Designing a minibinder for Mycobacterium tuberculosis epoxide hydrolase EphH

This site on the epoxide hydrolase EphH is a largely nonpolar stretch of helices and loops. It offers plenty of greasy surface to bury, but few polar side chains to fix a partner's orientation. The candidate is a 93-residue minibinder that meets it with two helices. All structures here are generated by a model, and all effects on binding are predicted from them, not measured.

Target sequence: MSSAVLADHVERQLDELGWETSHIVGNSLGGWVAFELERRGRARSVTGIAPAGGWTRWSPVKFEVIAKFIAGAPILAVAHILGQRALRLPFSRLLATLPISATPDGVSERELSGIIDDAAHCPAYFQLLVKALVLPGLQELEHTAVPSHVVLCEQDRVVPPSRFSRHFTDSLPAGHRLTVLDGVGHVPMFEAPGRITELITSFIEECCPHVRAS

Starting binder: HELADRARQRELYDDVMRKVMKKNRDFKEMLRREMQSMIDDPDDSEEGRREKERRAAAILEKAEQVARDIFDDLMEYARDMIALEEEMERRRG

This is the structural model for those sequences.
Amino acid sequence: MSSAVLADHVERQLDELGWETSHIVGNSLGGWVAFELERRGRARSVTGIAPAGGWTRWSPVKFEVIAKFIAGAPILAVAHILGQRALRLPFSRLLATLPISATPDGVSERELSGIIDDAAHCPAYFQLLVKALVLPGLQELEHTAVPSHVVLCEQDRVVPPSRFSRHFTDSLPAGHRLTVLDGVGHVPMFEAPGRITELITSFIEECCPHVRAS
Amino acid sequence: HELADRARQRELYDDVMRKVMKKNRDFKEMLRREMQSMIDDPDDSEEGRREKERRAAAILEKAEQVARDIFDDLMEYARDMIALEEEMERRRG
């Protein structure tokens, strides 16, 4: 499983819908896939929310992300062995939310239960990590032909803005937009759904010349 | 030459996967033994909660050690892959 394989799958979905292009939004790995789809000519605009893939093949920031995922592997093991009973452990909310939200209470009980369930069902985790270690990140960003928006999350512990914006800002054409969303973690839809929705919709409306009041 | 290089690349991958998966499996086995008794302990007292916290902290320390060991395995794999690629380039010219 790689970003290219995920992009192939999404491209098939677009073909089934009859959409040659669309406005594409993705968070984390989904952001990586969104930029890959733009490279394939399937995007009218791209919004990456805390996007992954902001590195070169052997860059230090990739190894930093890999280290964080390795540190998370024991947490996945706990979720796999215990399922929902993992929530009965001391520190369980804190540990489950570290890669997700700025604070542990930024995620509801129902959302936390879903996070544990997802963590318990990661069968290819180490295969994906080892493959990611030797593969490059996003390439050819300088050839991005559509409006692009990178949204970074100020309190993101997975891809912090200070170290992970550089590949995008160095590579994307000068017309790209970069926003740092204050007070939220890696998945801002949990903590600030209204704010992230406004960022997404306002960018699309500003960049789509045929979206006008009739 | 290319068949030998591919065989060496596959050997490096298989070796790191074996090491990493063994460490993960060993950690899971330790978890299974230790966590059942901790989770099912009915002691709701302040003392009982502190004991569960202390045992959880010890498990976290072990988890950190396992994560460091796995990271070292992956860094060795990355270094070996880089060295192999440099050798392949030298043979081209």

The first design makes the edit I39L, with no predicted change in binding. On binder helix 1, isoleucine touches target L89, whereas leucine lies against target L82 and R85. One nonpolar contact seems to substitute for another, and the starting design stays.

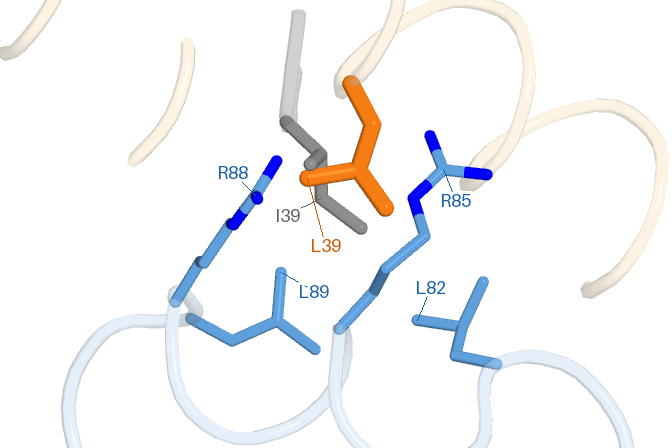
Binder edit I39L beside target L82, R85, R88 and L89, with the old side chain gray, the new one orange and target residues blue. The close-ups each come from a single predicted structure, whose polar contacts are dashed; some don't hold up in repeat predictions, and the text doesn't count them.

Combining M17N, V20F and I39Y on helix 1 is predicted to impair binding. Originally, binder M17 meets target Q127 and V130, V20 meets target F126, and I39 meets target L89. The edited binder cannot be placed reliably. A polar asparagine or a bulky ring may fit poorly, but no single edit can be blamed, and none is kept.

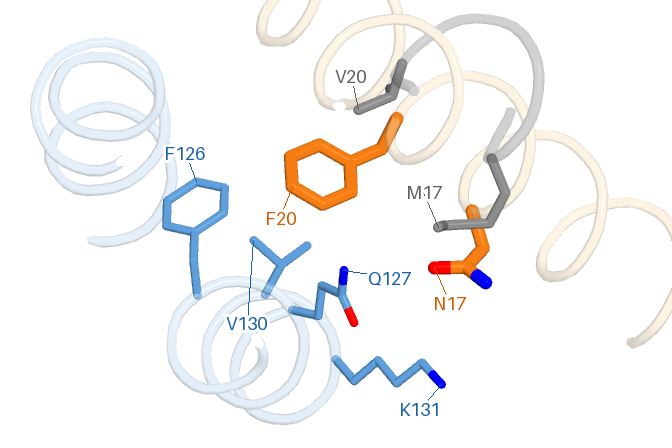
Binder edits M17N and V20F with target F126, Q127, V130 and K131.

I82W, on helix 2, underperforms the starting design in silico. The isoleucine rests against target W58, while the tryptophan version has no dependable placement. A large indole may be hard to accommodate there, so isoleucine remains.

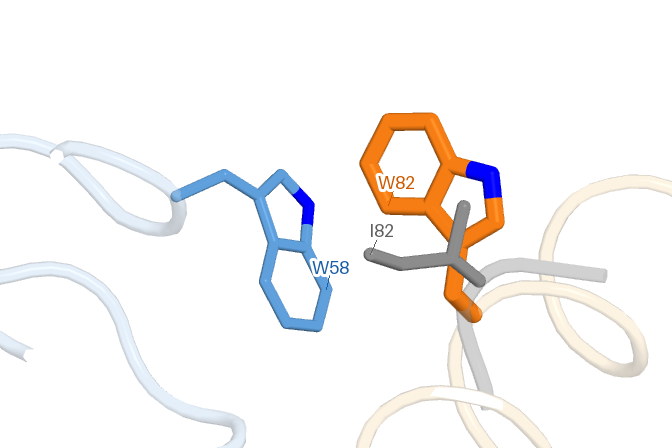
Binder edit I82W with target W58.

Y77L, on the same helix, gives a predicted loss. The tyrosine lies against target V130 and V134, and with leucine the model is unsure where the binder sits. Leucine is also hydrophobic, which suggests that the ring's reach or flat shape matters. The edit is dropped.

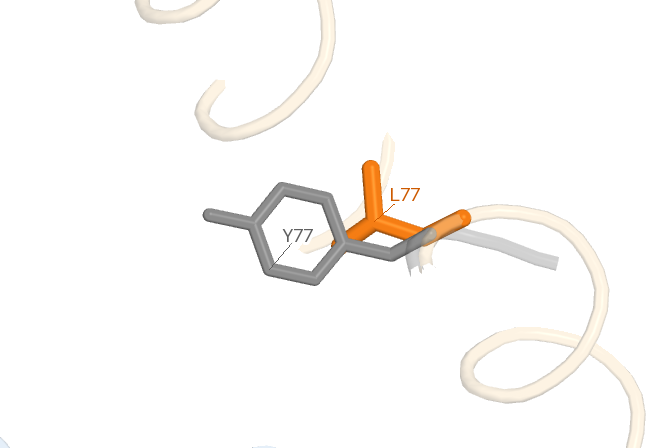
Binder edit Y77L, with the old binder overlaid on the new pose and no target residue near enough to draw.

The helix 1 edits Y13F, N24Q and K28Q bring a large predicted gain. Binder N24 touches target F126, but the longer Q24 hydrogen-bonds to the backbone of target I70 and lies against both that residue and target P74. Binder position 28 moves from target A77 and H80 to P74, and binder F13 keeps target V130 while adding L133. The whole binder shifts, bringing its V20 onto target I70 and its L31 onto target P74 and I75. A backbone hydrogen bond could set the register on a greasy surface, although the contributions of these edits cannot be separated. This becomes the best design so far.

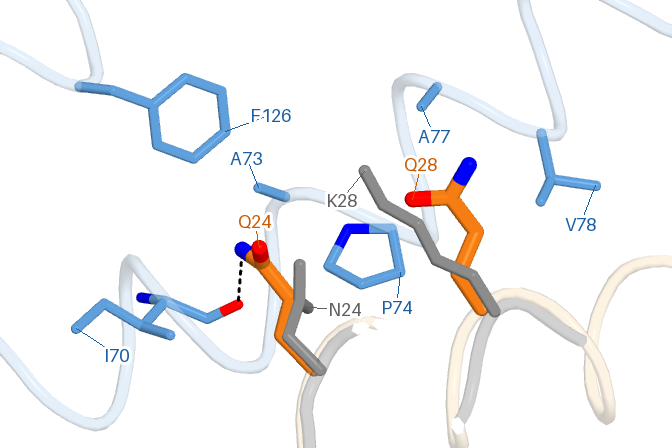
Binder edits N24Q and K28Q with target I70, A73, P74, A77, V78 and F126, the old binder overlaid on the new pose.

Adding M35L, A67F and L74A to that design is computed to be neutral. Binder position 35 trades target V78 for L89. On helix 2, binder F67 covers target E64, A67 and K68 where alanine only grazes the surface, but binder A74 keeps just target F63, giving up I66 and A67. Added and removed packing may cancel, and the edits are set aside.

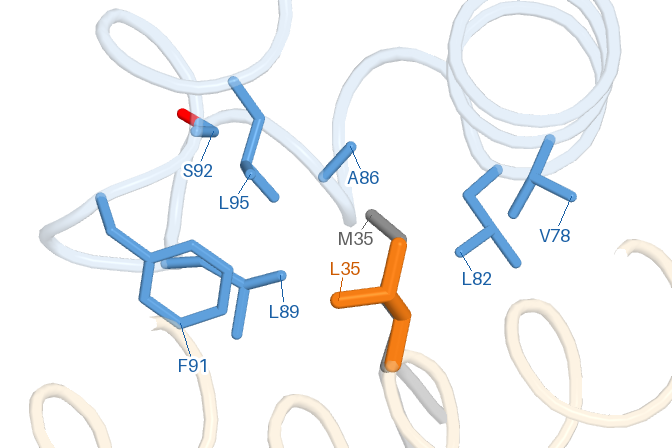
Binder edit M35L with target V78, L82, A86, L89, F91, S92 and L95.

Y77W is predicted to improve binding slightly. In the shifted pose the tyrosine only brushes target W58, L133 and V134, whereas tryptophan settles against target W58, F63 and L133. Its broader ring appears to span this aromatic patch better, and it is carried forward.

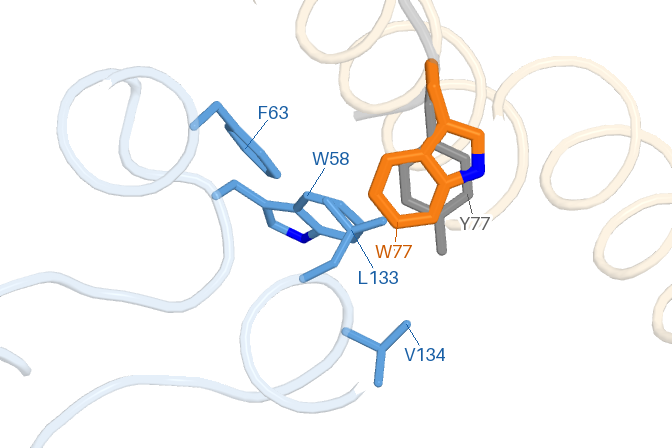
Binder edit Y77W with target W58, F63, L133 and V134.

With A67Q, the binder is slightly more likely to bind, by the model. Its alanine makes marginal contact with target A67, K68 and A71, while glutamine sits firmly against the first two, probably thanks to its length. Elsewhere, binder I39 gains target R85 and binder V66 loses target A71. The edit is kept.

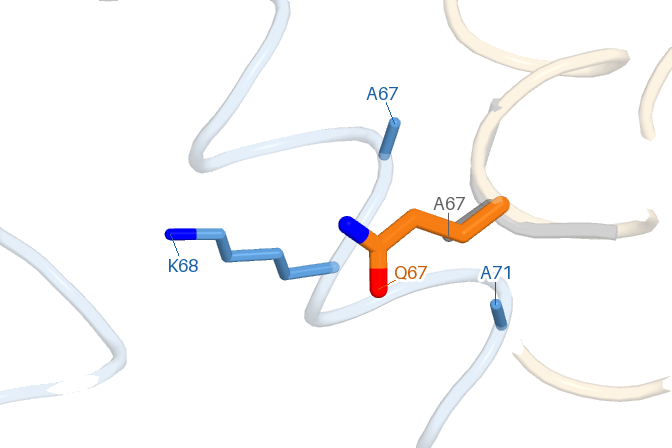
Binder edit A67Q with target A67, K68 and A71.

A design with M35F, Q67P and F71Y slightly outperforms the best design so far in silico. Binder F35 retains the methionine's contacts with target V78, L82 and F91 and exchanges A86 for L89. Binder position 67 moves from target A67 and K68 to A71, and binder Y71 meets target P60, F63 and E64 just as phenylalanine does. Binder F27, L31 and L60 also pick up target I75, P74 and F91, respectively. Proline usually strains a helix, so a small change in helix shape might underlie these distant contacts. All three edits go forward.

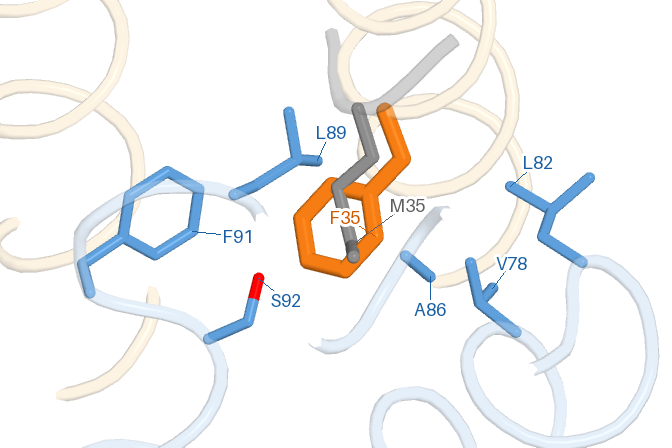
Binder edit M35F with target V78, L82, A86, L89, F91 and S92.

The single reversal P67Q produces a slight predicted loss. Glutamine returns from target A71 to A67 and K68, while binder M17, F27 and L60 lose target F126, I75 and F91, respectively. This isolates a modest benefit of proline in this background, perhaps through the way both helices are seated. Proline stays.

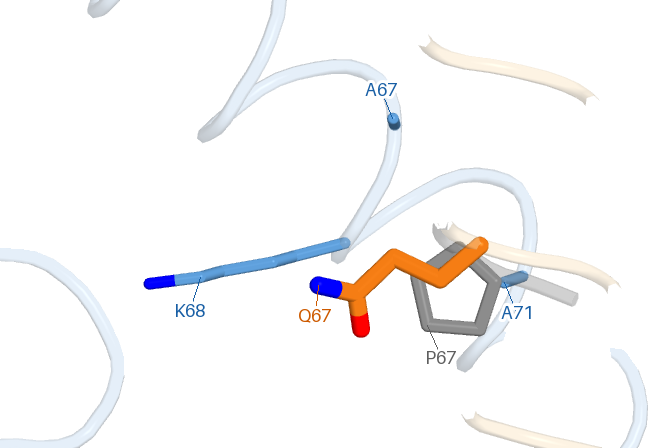
Binder edit P67Q with target A67, K68 and A71.

D26E, Q28H and R32L on helix 1 leave predicted binding about where it is. Binder position 26 has no lasting target contact either way, and position 28 stays on target P74. Binder L32 engages target V78 and L82, which arginine merely skims, and binder D40 forms a salt bridge with target R85. However, binder M17 and M21 come off target F126, possibly offsetting those additions. The edits are not adopted.

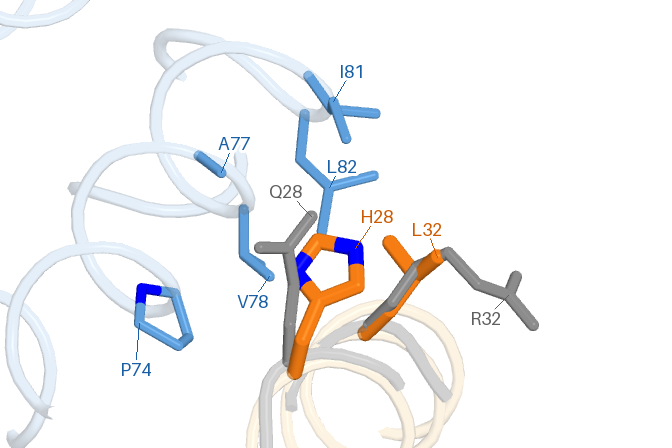
Binder edits Q28H and R32L with target P74, A77, V78, I81 and L82.

Together, Q24E, Y71F and W77Y roughly match the best design so far in silico. Binder E24 still touches target I70 and P74 but loses the hydrogen bond, as expected when a carboxylate replaces an amide donor. Binder F71 keeps the same partners, and binder Y77 only grazes target W58, L133 and V134. New contacts from binder F13 to target V130 and L133, and from binder F35 to target L95, may compensate. The hydrogen bond thus looks dispensable in this combination, and the best design so far is unchanged.

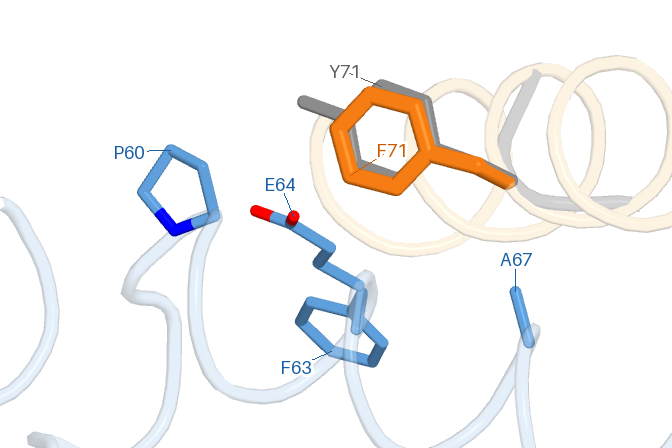
Binder edit Y71F with target P60, F63, E64 and A67.

The combination F27K, F35I and W77F is computed to be strongly unfavorable. Beforehand, binder F27 covers target P74 and I75, binder F35 sits among target V78, L82, L89 and F91, and binder W77 meets target W58, F63 and L133. Afterward, no trustworthy arrangement emerges. Placing a charge against nonpolar surface while shrinking two large side chains plausibly undermines the interface, though the share of each edit is unknown. All are discarded.

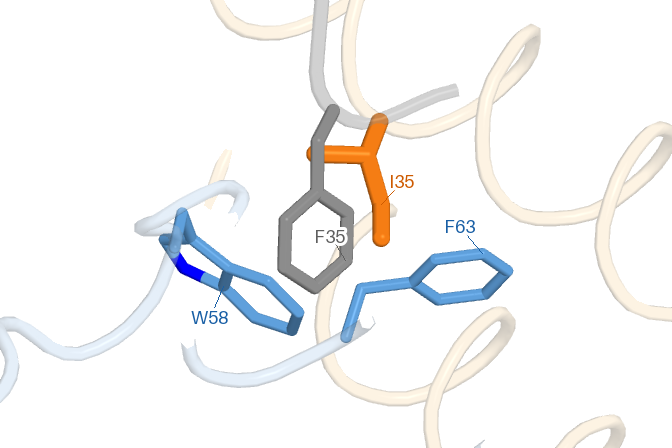
Binder edit F35I with target W58 and F63, the old binder overlaid on the new pose.

F35Y, L74F and M75I make the design less likely to bind, by the model. Binder Y35 swaps target L89 for S92, binder F74 swaps target A67 for I70, and binder I75 keeps target P60 and F63. Meanwhile the binder's own I70 loses target I70 and A71. Crowding by the ring at 74 or the cost of burying a hydroxyl at 35 could be responsible, but the contacts do not settle it. None is retained.

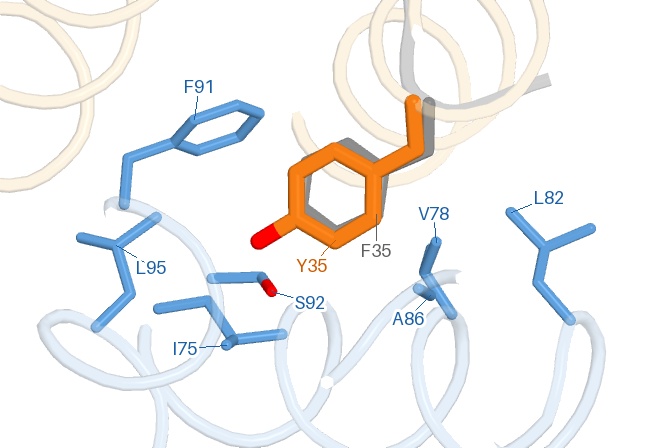
Binder edit F35Y with target I75, V78, L82, A86, F91, S92 and L95.

W77Y alone is predicted to impair binding. Tyrosine holds target W58 but loses F63 and L133, and binder M17, V20 and M21 also lose contacts. This supports a preference for the larger ring and suggests that the accompanying edits masked its loss in the earlier combination with Q24E and Y71F. Tryptophan stays.

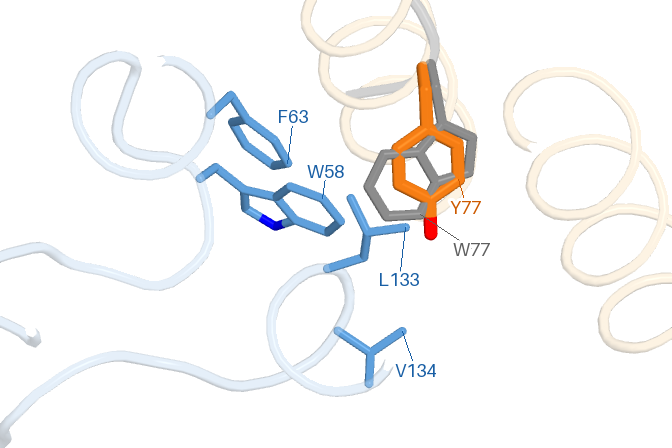
Binder edit W77Y with target W58, F63, L133 and V134.

The best design overall carries Y13F, N24Q, K28Q, M35F, A67P, F71Y and Y77W. It shows a large predicted gain over the start, and its interface is modelled with confidence.

Final binder: HELADRARQRELFDDVMRKVMKKQRDFQEMLRREFQSMIDDPDDSEEGRREKERRAAAILEKAEQVPRDIYDDLMEWARDMIALEEEMERRRG

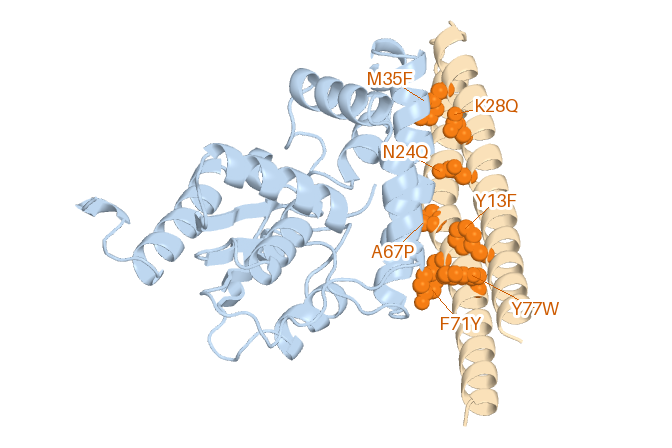
The whole final complex, with the target pale blue, the binder pale orange and side chains that differ from the start as orange spheres.

The predictions favor broad nonpolar coverage from both binder helices. On helix 1, that means hydrophobic residues at 17 and 21 against target F126, at 27 and 31 against target P74 and I75, and at 35 among target V78, L82, L89 and F91. Binder F13, Q24 and Q28 bring the largest predicted gain as a set, with the amide of Q24 reaching the backbone of target I70. On helix 2, the best-supported choice is tryptophan at 77, facing target W58, F63 and L133. Around it, the favored design has an aromatic ring at 71, leucine at 74, isoleucine at 82 and a glutamate at 85 paired with target R57. Proline at binder 67 has a small computed edge that may depend on its context.

The predictions argue against smaller side chains at binder 77 and tryptophan at binder 82. With less certainty, because the edits come in groups, they also discourage polar or charged residues at binder 17 and 27 and extra bulk at binder 20, 39 and 74.